# A nanobody on Immunity protein 61: a study in molecular recognition

The target is Immunity protein 61 of polymorphic toxin system, from Microbacteriaceae.

Target sequence: MTHADRDDATIALLVESAEAAGLKRRERPDALLVLRDPEMTYTLSERDGLFIVQSSDRGTAPWLAMASEQLEVAAAGLLLLIAVPLRQQLGLPHLEAPRELADGVTLVPDVDGLRLSWSEAGQQRSAWFPDSHAGRRSAVEFSHAAGHPPEMVAVSVRDPRGAPLFAR

Starting nanobody, numbered sequentially like the target: EVQLQASGGGLVQAGGSLRLSCAASRSISSALILGWYRQAPGKQRELVASITLFGSTRYPDSVKGRFAISRDNAENTVYLQMNSLKPEDTAVYYCNTDYTDFSRFWGQGTQVTVSS

Here is the predicted structure of the unmutated complex.
């Protein structure tokens, strides 16, 4: 499977999950995906090799939720954001947020935010999160998905107990 | 309200080298992406180099191996080292920054002219 085929599969996974979450896809030339419901807009974009996940409440300016150099990493982060409406549509209970970082990751201040780092298949990978209560919770939650394909996140957020990544 | 001051342009012979500088008034340590773009007369502005907050660099094939972007966070300066210059590299060169608050700023350009 080529890298381009994997990218297509990753976008398709996001679209499927967004549709199941009741989100509508919107077209914008400057974005890979724009996903909306009456309360939220989520945007996935790429600028110069950086994948950027943005969120906004209805009628507010968007904020940067996460950034990464890998589409799969940004996609996993976006899946965790849309997991809330997805689980509501599926009639599943809210997943309790993990309180601690997963093993094998580091989280340090960087670039007016938080840099999560881990090793994956011999490669160093990173994701950036904002330095806020919500950003720190997202980084801690994402740390349990780090090093796993986004398909495993998609399975986990659809499972009543969050298995395998977030099982209690 | 970021001021970007690009400098280092000029006239150079084909095969020569130049180093462009872009000094920023706001700390570049908080930038998601720093970039250099160029625009020749009658053409659209195109990327020639970028560097992300993670340190990865990106170059189009037309300059890959000849141009190198770097940053000096202590000096709030981004650089473009241009080697093996060709007449086709003649353009106005612009620097830009993207920050975590979605502020994107462009510098004034500096002219690079490569004579054959």
């Amino acid at each position: 499977m080529t890298h381009a085929d994997r990218d297509d599969a990753t976008i398709a996974l996001l679209v499927e999950s967004a549709e199941a979450a009741g989100l509508k896809r919107r077209e914008r030339p400057d974005a890979l995906l724009v996903l909306r419901d009456p309360e939220m807009t989520y945007t996935l974009s790429e600028r110069d090799g950086l994948f950027i996940v943005q969120s906004s409440d209805r009628g507010t300016a968007p904020w940067l939720a996460m950034a990464s150099e890998q589409l799969e990493v940004a996609a996993a982060g976006l899946l965790l954001l849309i997991a809330v409406p997805l689980r509501q549509q599926l009639g599943l209970p809210h997943l309790e947020a993990p309180r601690e970082l997963a093993d094998g990751v580091t989280l340090v201040p960087d670039v007016d935010g938080l840099r999560l780092s881990w090793s994956e298949a011999g490669q160093q990978r990173s994701a950036w999160f904002p330095d806020s209560h919500a950003g720190r919770r997202s980084a801690v939650e994402f740390s349990h998905a780090a090093g796993h394909p986004p398909e495993m996140v998609a399975v986990s957020v659809r499972d009543p107990r969050g298995a395998p990544l977030f099982a209690r | 309200e970021v001021q970007l001051q690009a400098s280092g342009g000029g006239l150079v012979q084909a095969g020569g080298s130049l180093r462009l500088s872009c000094a920023a008034s706001r700390s570049i340590s908080s930038a998601l992406i720093l970039g250099w773009y160029r625009q020749a007369p009658g053409k659209q502005r195109e990327l020639v180099a970028s560097i992300t907050l993670f340190g990865s660099t990106r170059y189009p094939d037309s300059v890959k191996g000849r141009f190198a972007i770097s940053r000096d966070n202590a000096e709030n300066t981004v650089y473009l080292q241009m080697n093996s210059l060709k007449p086709e590299d003649t353009a106005v060169y612009y620097c830009n920054t993207d920050y975590t608050d979605f502020s994107r700023f462009w510098g004034q350009g500096t002219q690079v002219t490569v004579s054959s």

All structures and binding outcomes described here are computed predictions, not measurements.

## The acidic contact with Arg47

The first candidate carries D98E, in the nanobody's third CDR loop, and is predicted to stabilize the complex; it becomes the running best. Binder Asp98 lies against target Arg47 and forms a salt bridge with it. Glu98 keeps that salt bridge. Nearby, binder Leu32 shifts from target Leu64 to Leu50, while binder Ile33 and Tyr37 lose their contacts with target Asp48. The gain may come from glutamate's longer side chain, which carries the same charge with more reach, though the contact changes alone do not explain it.

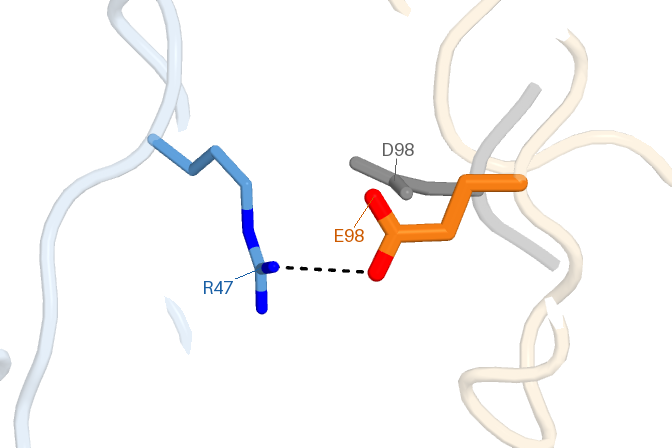
Close-up of D98E beside target Arg47, with the old side chain in gray, the new one in orange and the target residue in blue. In every panel, a dashed line is a polar contact in that particular model; the text counts only contacts that most of the models share.

## The Glu69 edge and the Leu50–Leu64 surface

The next candidate makes one mutation in the second CDR loop, S56R, and is a poorer predicted binder, so Ser56 stays. In the running best, binder Ser56 hydrogen-bonds to target Glu69. Arg56 only grazes that residue, despite its opposite charge. Binder Thr52 also loses its hydrogen bond to Glu69, and binder Ser50 leaves target Asp48. A likely reason is size: the long arginine seems to disturb a compact polar contact without forming a salt bridge in return.

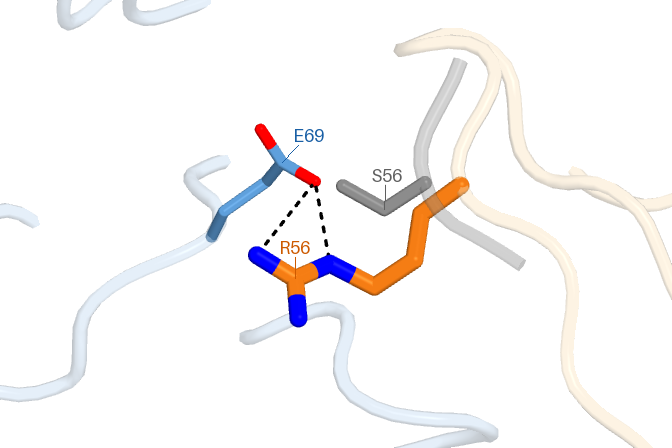
Close-up of S56R beside target Glu69.

L32F, in the first CDR loop, is predicted to destabilize the complex strongly, and the running best is unchanged. Binder Leu32 touches target Leu50; Phe32 spreads further, over target Leu50, Leu64, Ala67 and Trp128. Its neighbours pay for this. Binder Ser30 leaves target Asp112, Thr52 leaves Leu50 and Thr100 leaves Leu64, although Ile33 regains Asp48. The bulkier ring probably crowds the residues around it, so more contact at one position does not mean a better interface.

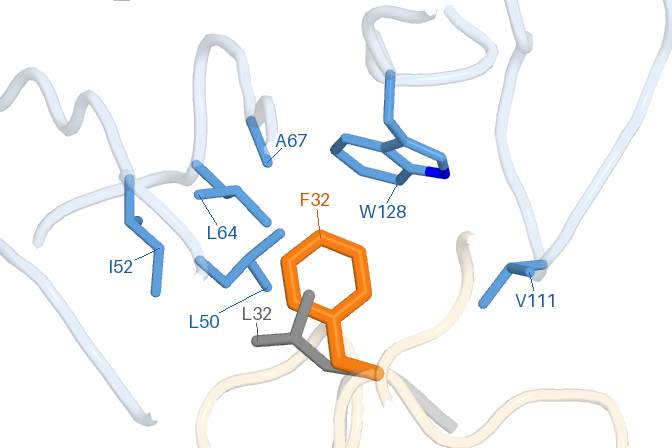
Close-up of L32F among target Leu50, Ile52, Leu64, Ala67, Val111 and Trp128.

The candidate S29G + S50A + F102Y brings together one mutation from each CDR loop. Its modelled interaction gets weaker, and none of the three is kept. Position 29 lies at the margin of target Val111 before and after, and Ala50 still touches target Asp48 as Ser50 did. Binder Phe102 rests on target Ile52, Gln54, Trp63 and Leu64; Tyr102 gives up Ile52 but gains hydrogen bonds to the backbone of Trp63 and Leu64. Binder Arg58 loses its salt bridge with target Glu46. Perhaps the new hydrogen bonds do not repay the cost of burying a polar hydroxyl, but the three effects cannot be separated.

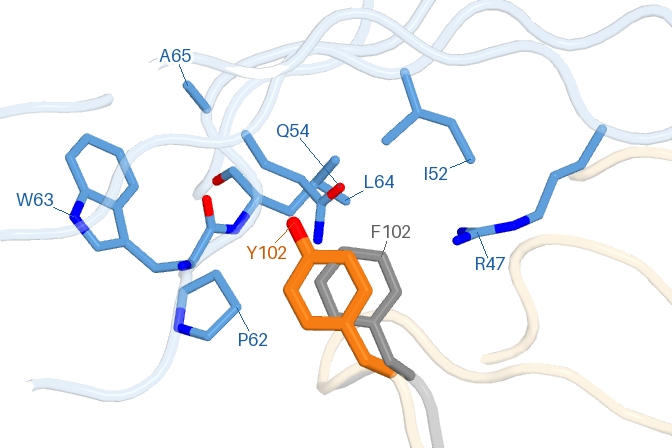
Close-up of F102Y near target Arg47, Ile52, Gln54, Pro62, Trp63, Leu64 and Ala65.

S30N + S56R + R58Y changes one residue in the first loop and two in the second. This candidate is expected to reduce affinity greatly, and the running best stands. Binder Asn30 keeps Ser30's contact with target Asp112 and adds a hydrogen bond. Arg56 again loses the hydrogen bond to target Glu69, as does Thr52. Tyr58 still lies against target Asp48 but cannot replace arginine's salt bridge with Glu46. Since S56R was unfavorable alone, it probably contributes here; the shares of the other two remain unknown.

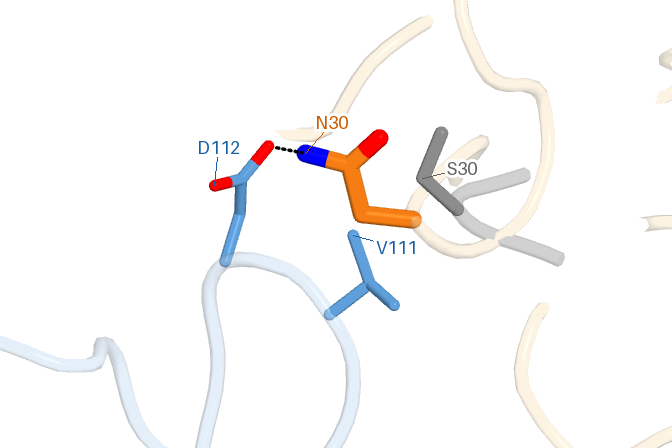
Close-up of S30N beside target Val111 and Asp112.

## The aromatic anchor at position 54

A31Y + F54Y + S56W adds a hydroxyl to one aromatic residue and introduces two new aromatic ones. The candidate is a far poorer predicted binder and is set aside. In the running best, binder Ala31 only brushes target Val111 and Ser56 hydrogen-bonds to Glu69. Phe54 has the widest contact of the three, covering target Leu50, Ala67, Ser68, Glu69, Arg115, Ser126 and Ala127. The model finds no dependable placement for the variant, so its new contacts cannot be read. Added bulk at positions 31 and 56 may be hard to fit, but no single mutation can be blamed.

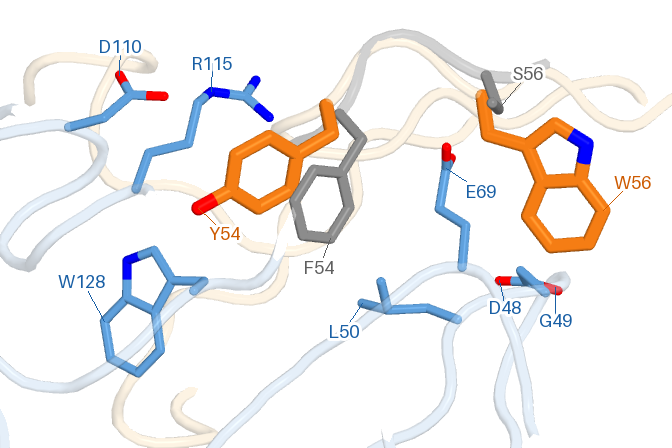
Close-up of F54Y and S56W laid onto the earlier design's pose, near target Asp48, Gly49, Leu50, Glu69, Asp110, Arg115 and Trp128.

S50G + T100S trims one side chain in the second loop and one in the third. The modelled interaction gets much weaker, and both original residues remain. Binder Ser50 touches target Asp48, whereas Gly50 has no lasting contact. Thr100 touches target Leu64 and Trp128; Ser100 keeps only the tryptophan. Elsewhere, binder Leu32 trades Leu50 for Leu64, and Phe102 trades Ile52 for Pro62. Serine lacks threonine's methyl group, which may explain the lost contact with Leu64, though not the full size of the drop.

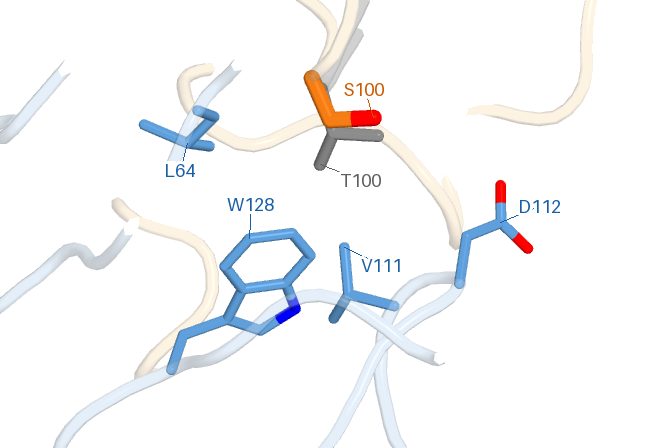
Close-up of T100S near target Leu64, Val111, Asp112 and Trp128.

With S30D + L32F + R58L, the next candidate is predicted to destabilize the complex by a wide margin, leaving the running best in place. Before the change, binder Ser30 touches target Asp112, Leu32 touches Leu50, and Arg58 contacts Asp48 while pairing with Glu46. No trustworthy arrangement emerges for the variant. L32F was already strongly unfavorable by itself. Charge probably adds to the problem, since Asp30 would face an acidic Asp112 and Leu58 cannot pair with Glu46.

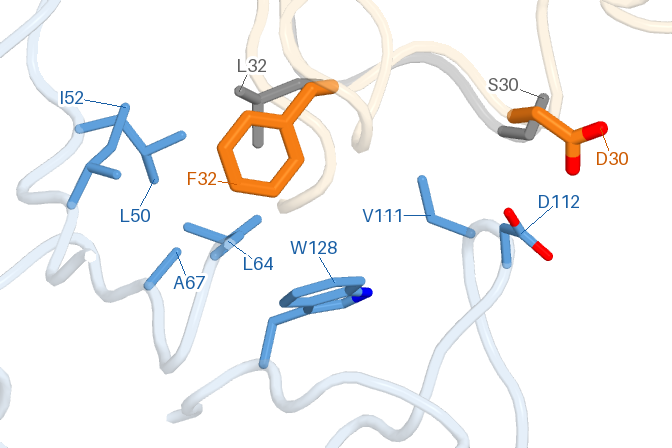
Close-up of S30D and L32F near target Leu50, Ile52, Leu64, Ala67, Val111, Asp112 and Trp128.

## The third loop over Trp63 and Leu64

F102L + R104Q alters two residues of the third loop and is expected to enhance affinity; both mutations join D98E in the new running best. Binder Leu102 keeps Phe102's contacts with target Gln54, Trp63 and Leu64, exchanging Ile52 for Pro62. Position 104 has no lasting target contact before or after. Around them, binder Leu32 reaches Leu64, while Tyr37 hydrogen-bonds to Asp48 and Leu47 touches it. Leucine probably suits this surface because it remains hydrophobic, but the loss of a positive charge in the region of Arg47 could matter as much.

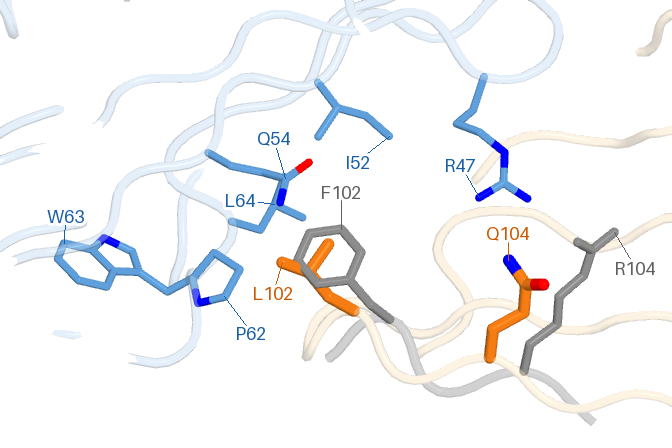
Close-up of F102L and R104Q near target Arg47, Ile52, Gln54, Pro62, Trp63 and Leu64.

L32E + F54Y puts a charge in the first loop and a hydroxyl in the second. It is a much poorer predicted binder, and neither is carried forward. Binder Leu32 now sits against target Leu50, Ile52 and Leu64, and Phe54 has added Trp128 to its broad contact area. The variant's placement is too uncertain to interpret. A charged glutamate is probably a poor match for those three hydrophobic residues, although F54Y may also contribute.

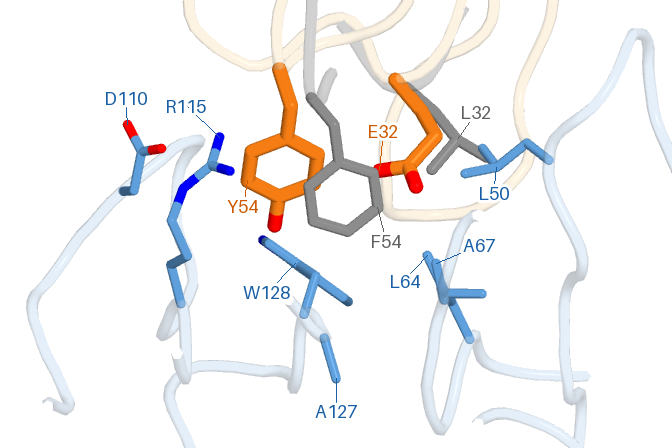
Close-up of L32E and F54Y laid onto the earlier design's pose, near target Leu50, Leu64, Ala67, Asp110, Arg115, Ala127 and Trp128.

## Between Arg47, Asp48 and Trp128

I33Y + L53M + T100I changes one residue in each loop. The candidate is predicted to stabilize the complex, and all three mutations enter the running best. Binder Tyr33 leaves target Leu50 but touches Arg47 and Asp48, with a hydrogen bond to Asp48. Met53 keeps Leu53's contacts with Leu50, Val111 and Trp128, though its backbone hydrogen bond to Arg115 disappears. Ile100 holds Leu64 and Trp128 and adds Asp112. Binder Tyr37, Asn96 and Gln104 now hydrogen-bond to Arg47. Isoleucine's larger hydrophobic side chain may help at position 100, but the gain belongs to the set.

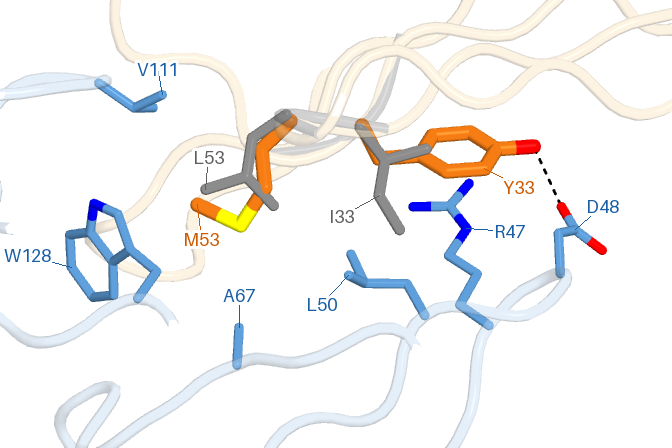
Close-up of I33Y and L53M near target Arg47, Asp48, Leu50, Ala67, Val111 and Trp128.

Y33I + T52H + T57E leaves predicted affinity essentially unchanged, so the running best is kept as it is. Binder Ile33 retains target Arg47 but loses Asp48 and its hydrogen bond. His52 keeps Thr52's contact with Leu50 and hydrogen bond to Glu69, and lies more fully against Glu69. Position 57 has no lasting contact either way. Binder Tyr37 and Asn96 lose their hydrogen bonds to Arg47, and Leu102 loses Leu64. The larger histidine may offset some of these losses.

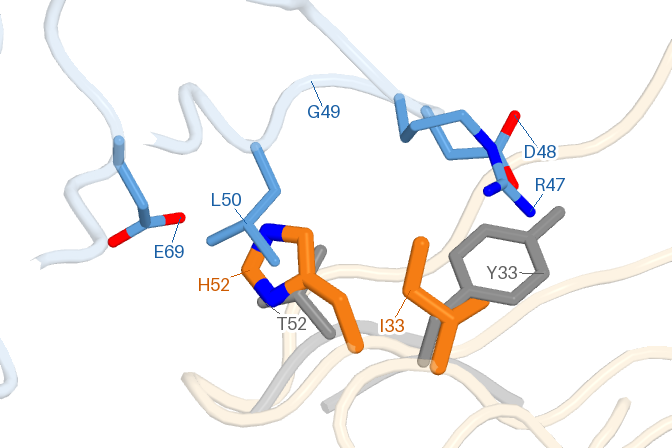
Close-up of Y33I and T52H near target Arg47, Asp48, Gly49, Leu50 and Glu69.

S50D + N96S + L102R introduces two charges and shortens an asparagine. The modelled interaction becomes far weaker, and the running best survives. There, binder Ser50 lies at the edge of target Asp48, Asn96 hydrogen-bonds to Arg47, and Leu102 covers Gln54, Pro62, Trp63 and Leu64. The variant has no reliable modelled placement. Charge offers a plausible reason: Asp50 would approach an acidic residue, and Arg102 would meet a largely nonpolar surface.

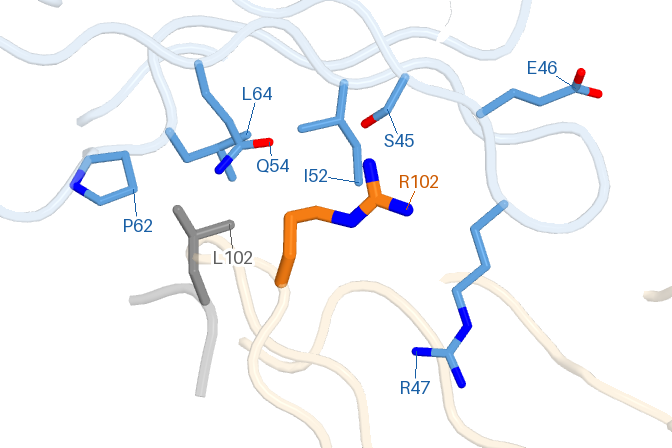
Close-up of L102R laid onto the earlier design's pose, near target Ser45, Glu46, Arg47, Ile52, Gln54, Pro62 and Leu64.

M53L + I100V + Q104R is predicted to destabilize the complex, and the running best does not change. Binder Leu53 has the same contacts as Met53, with target Leu50, Val111 and Trp128. Val100 keeps Leu64 and Trp128 but loses Asp112. Gln104's hydrogen bond to Arg47 gives way to an arginine close to that like-charged residue. Binder Asn96 also loses its hydrogen bond to Arg47, and Tyr37 switches from Arg47 to Asp48. Repulsion between the two arginines is a likely contributor, though not an isolated one.

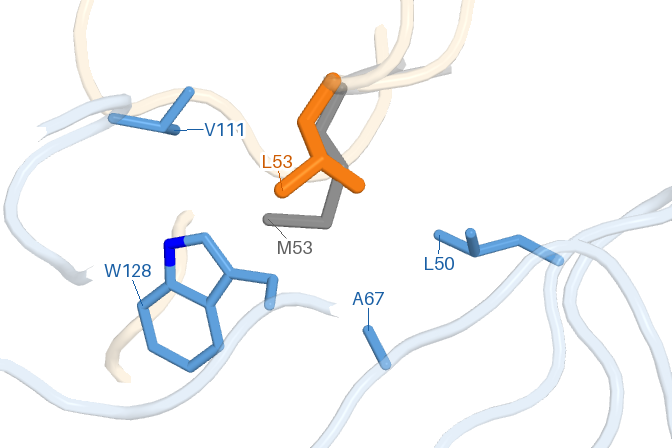
Close-up of M53L near target Leu50, Ala67, Val111 and Trp128.

M53V + I100W shortens one hydrophobic side chain and greatly enlarges another. The candidate is expected to reduce affinity severely, and neither mutation is adopted. Binder Met53 spans target Leu50, Val111 and Trp128, while Ile100 touches Leu64, Asp112 and Trp128. The variant's contacts cannot be read with confidence. Tryptophan may simply be too large for the space that isoleucine fills.

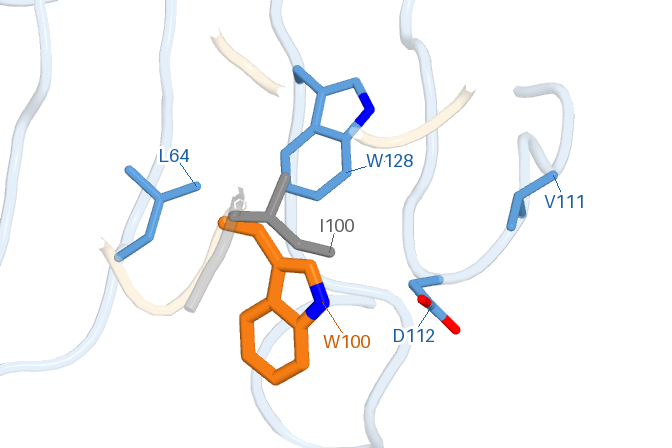
Close-up of I100W near target Leu64, Val111, Asp112 and Trp128.

The overall best design therefore carries D98E, F102L, R104Q, I33Y, L53M and T100I, and is a far better predicted binder than the starting nanobody.

Final nanobody: EVQLQASGGGLVQAGGSLRLSCAASRSISSALYLGWYRQAPGKQRELVASITMFGSTRYPDSVKGRFAISRDNAENTVYLQMNSLKPEDTAVYYCNTEYIDLSQFWGQGTQVTVSS

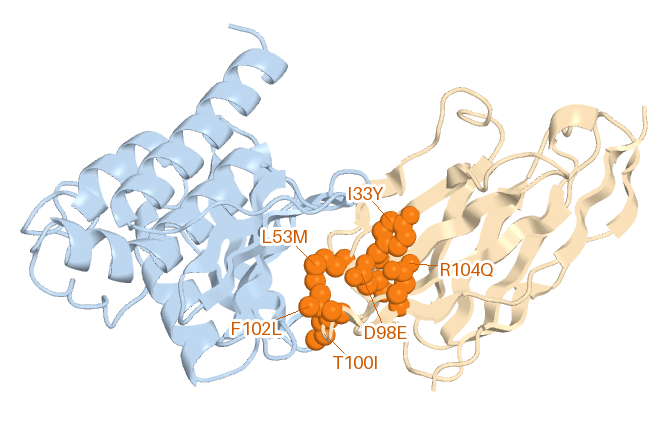
The whole final complex, with the target in pale blue, the binder in pale orange and the side chains that differ from the start as orange spheres.

## What this target wants from a binder

The predictions favor a hydrophobic core ringed by matched polar contacts. Binder Phe54 is the broadest anchor, reaching from target Leu50 to Trp128. Tyrosine there appeared only in strongly unfavorable combinations, so keeping phenylalanine is prudent, not proven necessary. Position 32 favors leucine: phenylalanine was much worse even alone, and glutamate failed in company.

Positions 53, 100 and 102 call for hydrophobic side chains of moderate size. Methionine, isoleucine and leucine serve in the final design, but their separate contributions are unresolved. Tryptophan at 100 and arginine at 102 belonged to much poorer candidates.

Around target Arg47, the clearest preference is for glutamate at position 98, which improved on aspartate as a single mutation. A neutral glutamine at 104 looks safer than arginine, though both comparisons included other changes. Tyrosine at 33 can hydrogen-bond to Asp48, yet isoleucine was tolerated in a combination that left the prediction unchanged.

At the Glu69 edge, small Ser56 is favored over arginine, which was worse alone. Thr52 works, and histidine may too. Near target Asp48 and Asp112, serine at binder positions 50 and 30 remains the conservative choice, and added acids are best avoided. Above all, the predictions favor fit over sheer contact: a larger side chain can touch more of the target and still weaken the modelled complex.